# Tuning a nanobody against the toxin CcdB

Target, the bacterial toxin CcdB: MARYDVFRNAAPRGGRDTPFLLDVQADLLSSLCTRVVVPLRLASGIPRPARTLQPCFTVGGVDVVMDTPAIVGAPVGALGERVGSLAPDGAVILAAIDLLLTGA

Starting nanobody, numbered sequentially rather than by an antibody scheme: QVQLVESGGGLVQPGGSLRLSCAASGFTFSDRAMSWVRQAPGEGFEWVSSILSDGATYDGDSAKGRFTTSRDDAKNTLYLQMSNLQPEDTGVYYCATPTTGSYGSGYSSWGQGTQVTVSS

In silico complex, binder last:
């Protein structure tokens, strides 16, 4: 697994409204039993996403919003199948996280 | 080469049902998400539904409660079961391979489409 990989949300009740988890953890830290992830929520669940903080993506034909304020450490067992990567969008993703953490 | 061939369209009366099929070849079907997309006459494309490689489905507002998307990975076939069809469901229905990326990312491959016409 690599930073910016997108996984199915394997948590028992998480997959319906939060279909994916975005891995934002540095690859150097891959031995931990958890990953820092940001939920990718269905766009219908966040109809007015905050500019910059909650960027929008499409994953496997599903429109989602990166819910940056819900950033969390998830156990590796909650990460389902890898369904793709948002590495080309890394700058947008980091900008959202930077805004959350530093206000810049 | 990726090939997607839709079939099963036709003329139905309002309230009727149709089952669309999409035969896929040229890629590992079981590893890919698939989508149904439709286009009404004179309008843009509308996302109908997507199904992920694990079988999970996500429906657009127009499809909720009426359409069921499924896949048979052994036959490389995507299905759309449509019920309670209405005139506003009229259009050409495509199966397509979605991309992942920025919002509004499109589809890497499309079928030729199958016509669905709902009229009394």
């Amino acid at each position: 697994m690599a930073r910016y990989d997108v996984f199915r949300n394997a948590a028992p009740r998480g997959g319906r409204d939060t279909p994916f988890l975005l891995d934002v953890q540095a690859d150097l830290l891959s031995s931990l039993c958890t990953r820092v992830v940001v939920p990718l929520r269905l766009a219908s669940g966040i109809p007015r996403p905050a500019r910059t903080l909650q960027p929008c993506f499409t994953v496997g034909g599903v429109d989602v919003v990166m819910d940056t304020p819900a950033i969390v450490g998830a156990p590796v067992g909650a990460l389902g199948e890898r369904v793709g990567s948002l590495a080309p969008d890394g700058a947008v993703i980091l900008a959202a996280i930077d805004l959350l953490l530093t206000g810049a | 080469q990726v090939q997607l061939v839709e079939s099963g369209g036709g003329l139905v009366q309002p309230g009727g049902s149709l089952r669309l099929s999409c035969a896929a070849s040229g890629f590992t079907f079981s590893d890919r998400a698939m989508s149904w997309v439709r286009q009404a006459p004179g309008e843009g494309f509308e996302w109908v539904s997507s199904i992920l490689s694990d079988g999970a489905t996500y429906d657009g507002d127009s499809a909720k409660g009426r359409f069921t998307t499924s896949r048979d990975d052994a036959k490389n076939t995507l299905y759309l079961q449509m019920s309670n069809l209405q005139p506003e469901d009229t259009g050409v229905y495509y199966c397509a391979t979605p991309t992942t990326g920025s919002y509004g990312s499109g589809y890497s491959s499309w079928g030729q489409g199958t016509q669905v016409t709902v009229s009394s």

All structures and binding outcomes here are computational estimates, and none has been measured.

## Around the CDR loops

Step 1 swaps S to W at position 53 of the binder and is predicted to be strongly destabilizing for binding. This CDR2 serine hydrogen-bonds to the target's E81, whereas the tryptophan variant cannot be placed reliably on the target. The bulky ring may not fit where a small hydroxyl did. The starting sequence remains the working design, the best so far, on which each swap is made.

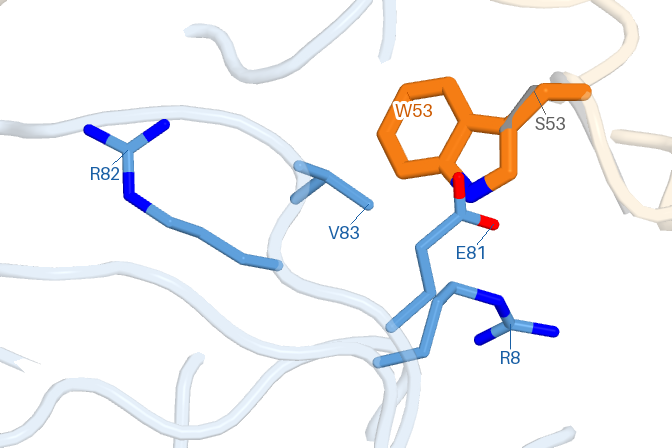
S to W at position 53, laid onto the earlier pose, with the old side chain gray, the new one orange and target R8, E81, R82 and V83 blue. The close-ups each come from a single predicted structure, whose polar contacts are dashed; the text goes by what most predictions agree on, which may be fewer bonds.

In step 2, with T to S at position 99, predicted affinity falls relative to the working design. This CDR3 threonine only grazes the target's T58, G60 and G61, and with serine the binding position becomes uncertain. Such faint contacts do not explain the loss, though the branched side chain may help shape the loop.

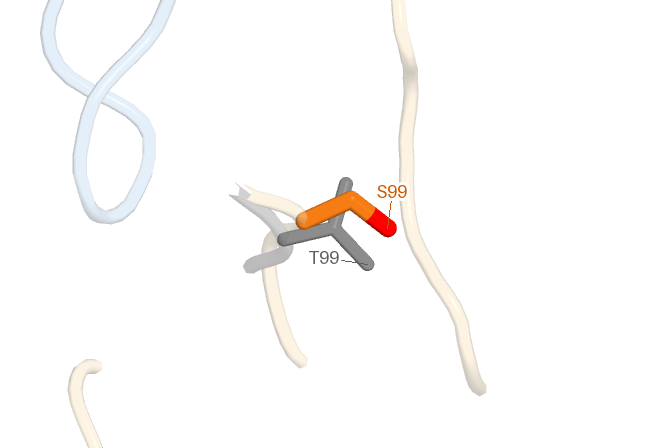
T to S at position 99, with no target residue near enough to draw.

Step 3, A to G at position 56, probably impairs binding. The CDR2 alanine just brushes the target's R8, and the glycine variant has no dependable docked structure. Glycine frees the backbone, so a looser loop is one possible cause.

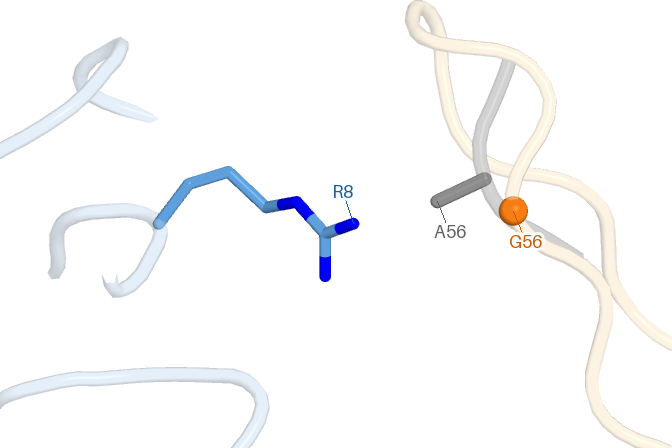
A to G at position 56, beside target R8.

Step 4 puts S to M at position 102 on the binder, and modelled binding stays about flat. The CDR3 serine lies loosely near the target's C56, F57, T58 and D89, while methionine settles against F57, D89 and V92. Closer contact brings no clear benefit, so serine stays.

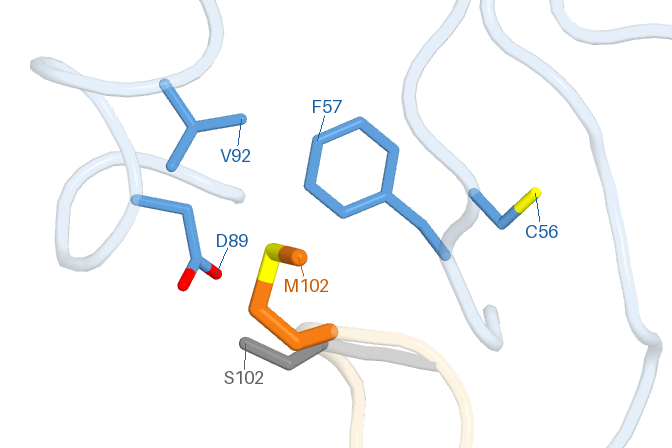
S to M at position 102, with target C56, F57, D89 and V92.

Step 5, R to Y at position 32, is expected to leave the binder far less able to bind. This CDR1 arginine has no lasting contact with the target, yet the tyrosine variant has no convincing bound arrangement. The contacts offer no explanation.

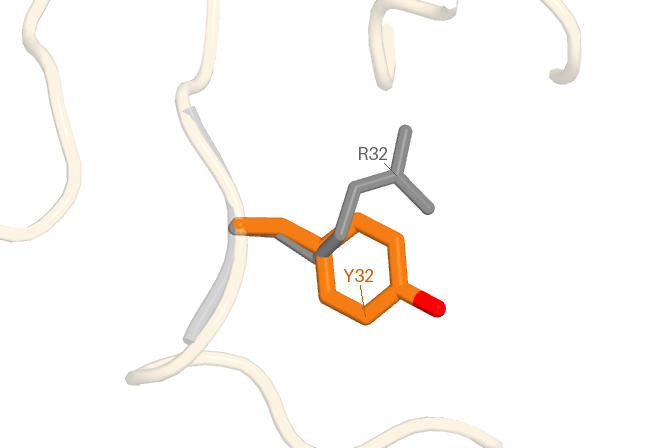
R to Y at position 32, laid onto the earlier pose, with no target residue close enough to show.

## The CDR2 face and the base of CDR3

Step 6 swaps L to A at position 52 and is computed to destabilize binding severely. The CDR2 leucine rests against the target's R8 and F20, and the alanine variant cannot be docked with confidence. A methyl group is probably too short to cover the phenyl ring and the arginine's hydrocarbon stem.

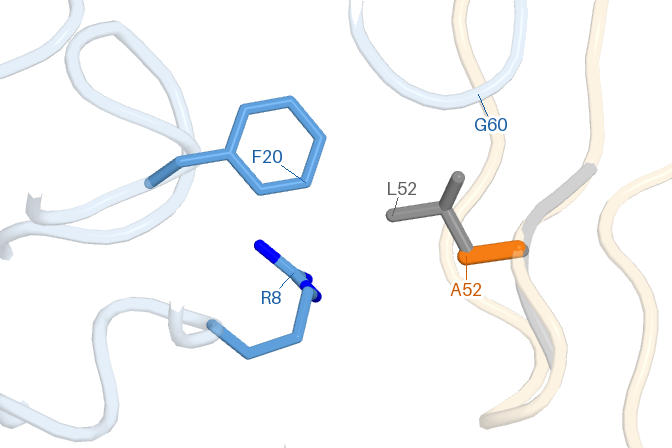
L to A at position 52, laid onto the earlier pose, with target R8, F20 and G60.

In step 7, with Y to F at position 58, predicted affinity rises. The CDR2 tyrosine hydrogen-bonds to the target's R8 and the backbone of G15, and lies against P19, L42 and V62. Phenylalanine keeps that nonpolar contact but gives up the hydrogen bonds, and the bond from binder W47 to the target's G61 backbone also disappears. The hydroxyl's bonds may not have repaid the cost of taking it out of water. F58 enters the working design.

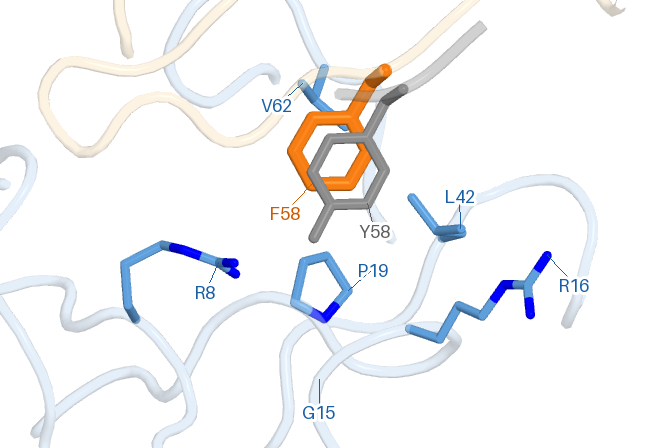
Y to F at position 58, among target R8, G15, R16, P19, L42 and V62.

Step 8, P to Y at position 98, probably impairs binding greatly. This CDR3 proline sits against the target's G60 and G61, and with tyrosine the complex is no longer well defined. Glycines let a partner approach closely, which likely suits a compact, rigid ring better than a long aromatic side chain.

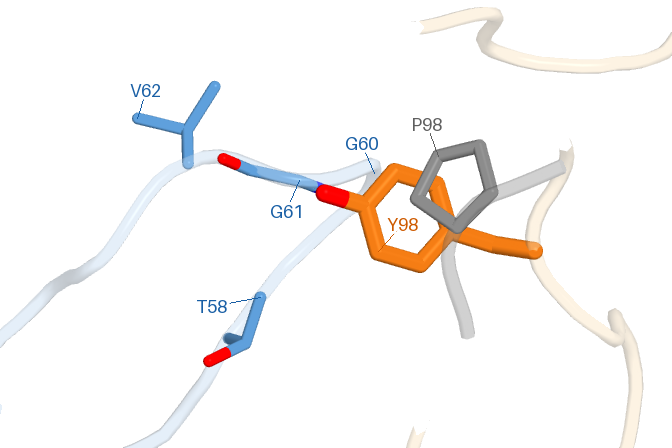
P to Y at position 98, laid onto the earlier pose, with target T58, G60, G61 and V62.

Step 9 puts L to H at position 52, and modelled binding is far down against the working design. The variant finds no reliable placement, so nothing is seen to replace leucine's contact with the target's R8 and F20. Taken with alanine, the more polar histidine suggests that this site needs both bulk and nonpolar character.

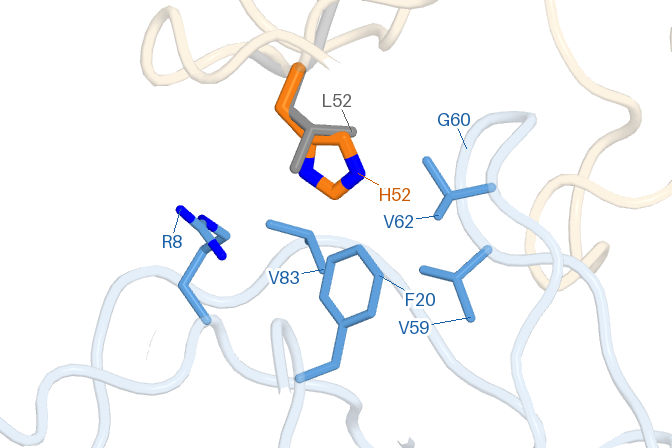
L to H at position 52, laid onto the earlier pose, with target R8, F20, V59, G60, V62 and V83.

Step 10, F to I at position 58, is expected to leave the binder much less able to bind. Phenylalanine spans the target's P19, L42 and V62, whereas the isoleucine variant's placement is doubtful. Isoleucine is nonpolar too, but shorter and branched, so reach and shape seem to matter.

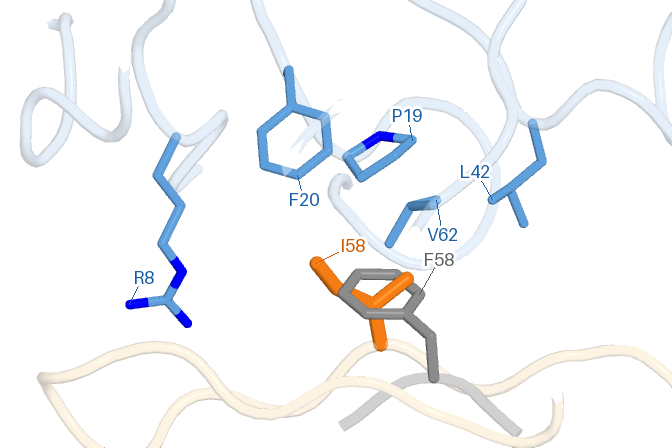
F to I at position 58, with target R8, P19, F20, L42 and V62.

Step 11 swaps F to H at position 58 and is predicted to be strongly destabilizing. No trustworthy complex emerges. Histidine keeps a flat ring, but a smaller, polar one that presumably suits the target's P19, L42 and V62 poorly. The working design keeps F58.

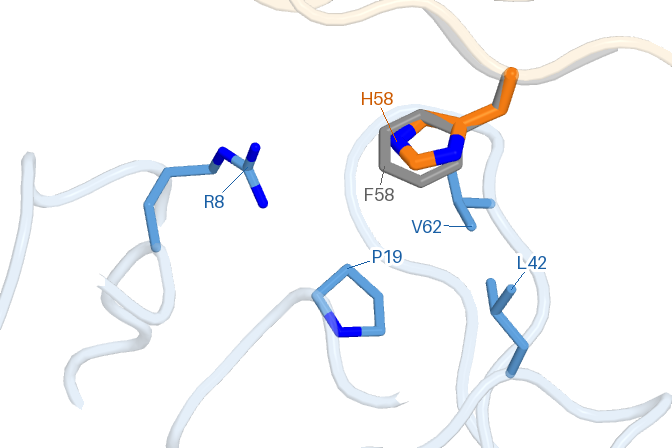
F to H at position 58, laid onto the earlier pose, with target R8, P19, L42 and V62.

## The target's T58 to G61 stretch and the R8 patch

In step 12, with S to T at position 50 and G to E at position 104, predicted affinity falls steeply. Binder S50 nestles against the target's G61 and hydrogen-bonds to its backbone, while binder G104 only skims target T58. The variant's binding mode is unresolved. Either larger residue could crowd the interface, and their effects cannot be separated.

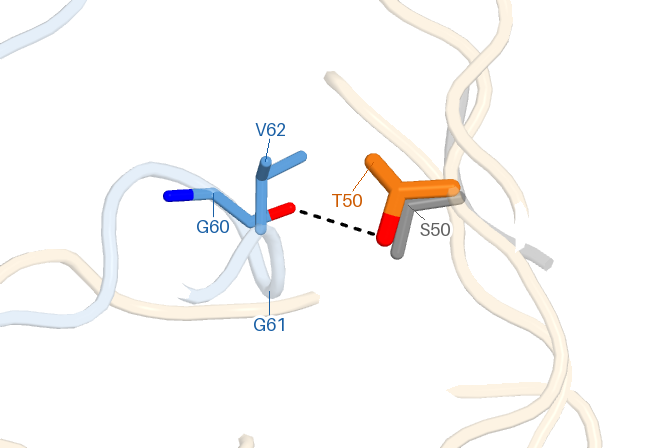
S to T at position 50, with target G60, G61 and V62.

Step 13, G to N at position 101, probably does great harm to binding. This CDR3 glycine makes a main-chain hydrogen bond with the backbone of the target's T58, and the asparagine variant cannot be positioned with any certainty. That pairing may need glycine's small size or its freedom to bend.

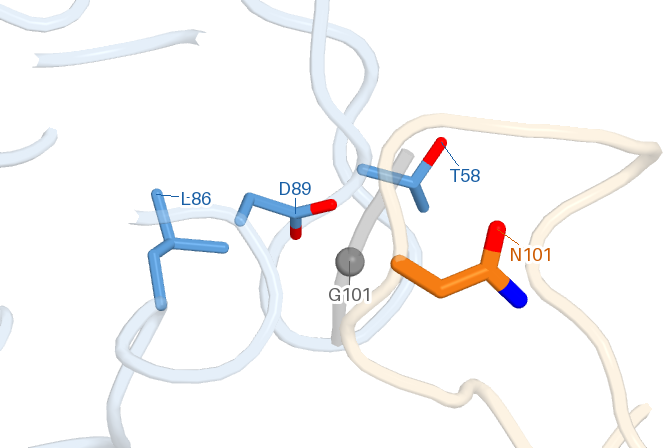
G to N at position 101, with target T58, L86 and D89.

Step 14 puts D to Y at position 54, and modelled binding drops sharply. The CDR2 aspartate leans against the target's R8 and forms a salt bridge with it, despite the like charge of target E81 nearby. Tyrosine gives no credible docked structure, and either the lost charge or the added bulk could be responsible.

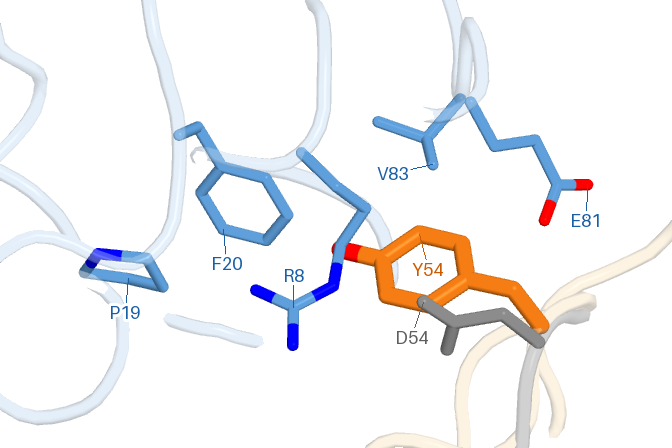
D to Y at position 54, laid onto the earlier pose, with target R8, P19, F20, E81 and V83.

Step 15, T to N at position 100, is expected to leave the binder better able to bind. The CDR3 threonine contacts the target's V59 and L86 and hydrogen-bonds to the G60 backbone. Asparagine keeps the V59 contact and the bond but loses L86. Elsewhere, binder W47 regains its bond to the target's G61 backbone and binder L52 meets G60, so the gain may come from a small resettling of the interface. N100 is carried forward.

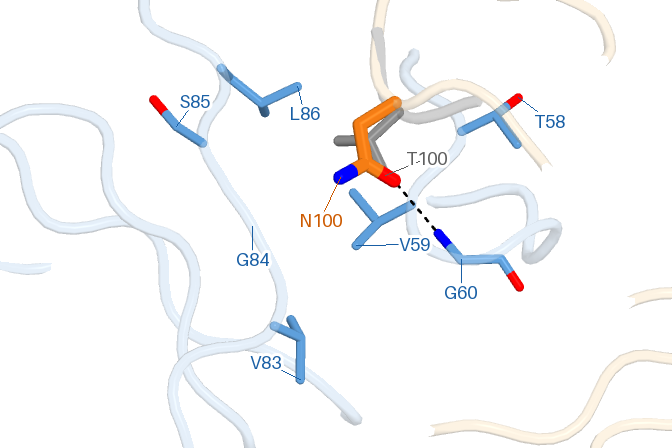
T to N at position 100, with target T58, V59, G60, V83, G84, S85 and L86.

## The CDR3 tip and the CDR2 side chains

Step 16 combines S to R at position 102 with Y to R at position 103, and is computed to stabilize binding. Binder S102 hydrogen-bonds to the target's D89, whereas R102 stretches along F57, D89 and V92. Binder Y103 lies against the target's C56, F57 and D63. R103 gives up F57 but adds a salt bridge to D63 and a backbone hydrogen bond with C56. Positive charge plausibly suits this acidic area, though the step cannot credit either swap alone. Both join the working design.

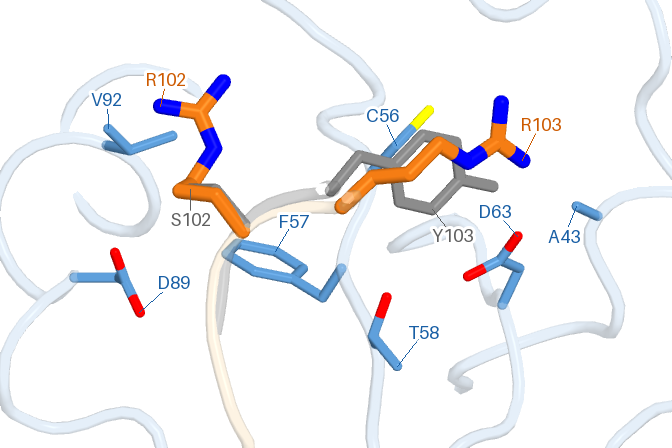
S to R at position 102 and Y to R at position 103, with target A43, C56, F57, T58, D63, D89 and V92.

In step 17, with D to S at position 54, predicted affinity falls a long way. Serine cannot replace the salt bridge to the target's R8, and the variant's position on the target is unclear. Since a small neutral residue fares as poorly as tyrosine, the missing charge is the likelier cause.

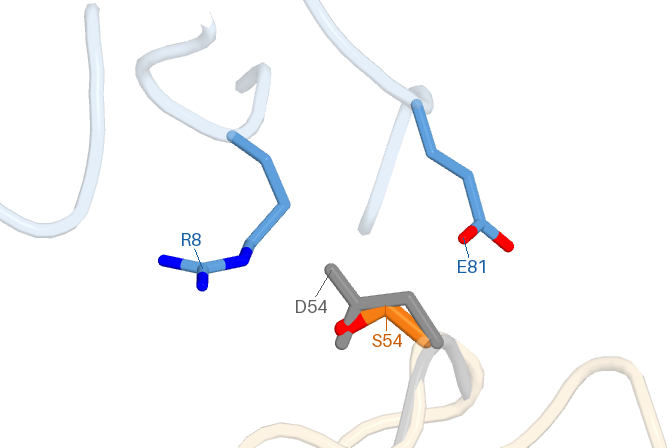
D to S at position 54, laid onto the earlier pose, with target R8 and E81.

Step 18, R to P at position 102, probably makes little difference to binding. Proline keeps contact with the target's D89 but loses arginine's contacts with F57 and V92. As with methionine earlier, the position appears tolerant, which hints that R103 contributed more to step 16. R102 is retained.

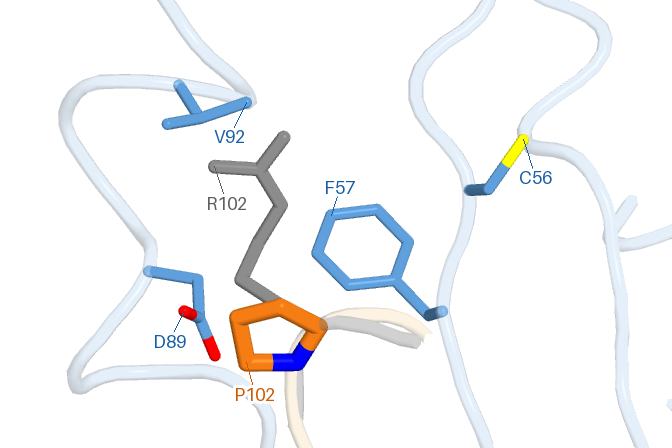
R to P at position 102, with target C56, F57, D89 and V92.

Step 19 puts F to L at position 58 and T to I at position 99, and modelled binding is far down. Leucine reaches the target's V62 but loses P19 and L42, while isoleucine, like threonine, only grazes target T58. Binder S50 also loses its close fit against target G61. The shrunken contact at 58 agrees with the earlier steps there, but the swap at 99 may share responsibility. Neither is kept.

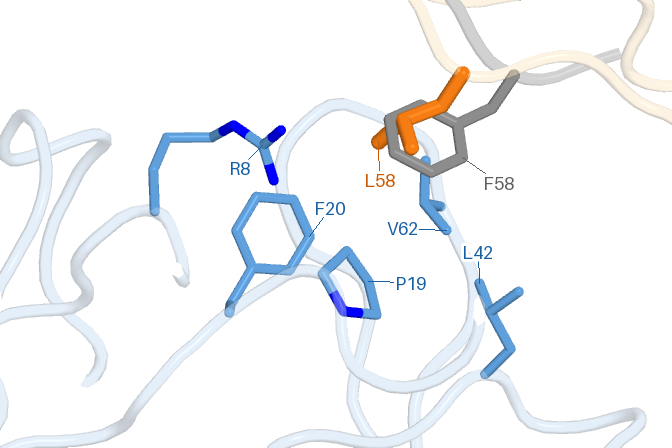
F to L at position 58, with target R8, P19, F20, L42 and V62.

## What CcdB wants from a binder

The best design overall comes from step 16 and carries F58, N100, R102 and R103. It is predicted to bind far better than the starting nanobody, with a confidently modelled interface.

Its sequence: QVQLVESGGGLVQPGGSLRLSCAASGFTFSDRAMSWVRQAPGEGFEWVSSILSDGATFDGDSAKGRFTTSRDDAKNTLYLQMSNLQPEDTGVYYCATPTNGRRGSGYSSWGQGTQVTVSS

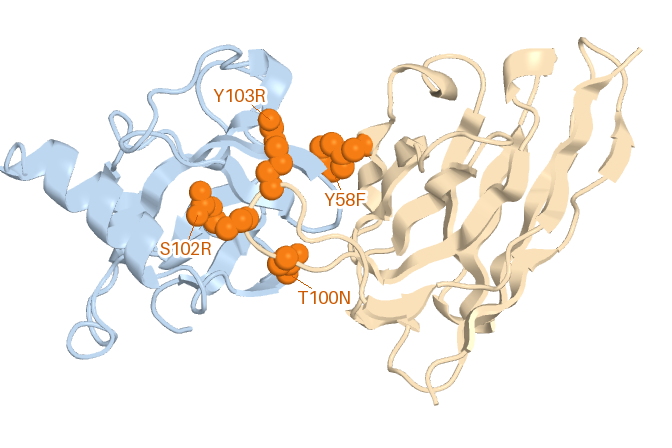
The whole final complex, with the target pale blue, the binder pale orange and side chains that differ from the start as orange spheres.

In CDR2, the predictions favor a nonpolar aromatic ring at 58 over the target's P19, L42 and V62, and leucine at 52 against R8 and F20. They also favor a negative charge at 54 to pair with the target's R8, and a small hydrogen-bonding side chain at 53 for E81.

In CDR3, they favor a close fit to the target's backbone, with proline at 98 against G60 and G61, asparagine at 100 bonding to G60, and glycine at 101 pairing with T58. Arginine at 103 appears to suit the target's D63, although it is introduced only alongside R102. Position 102 accepts quite varied side chains.

The predictions argue against bulky rings at binder positions 53 and 98, a side chain at 101, neutral residues at 54, and smaller or more polar replacements at 52 and 58. They also counsel care with binder R32, A56 and T99, where swaps lower expected binding even though these residues make little or no contact with the target.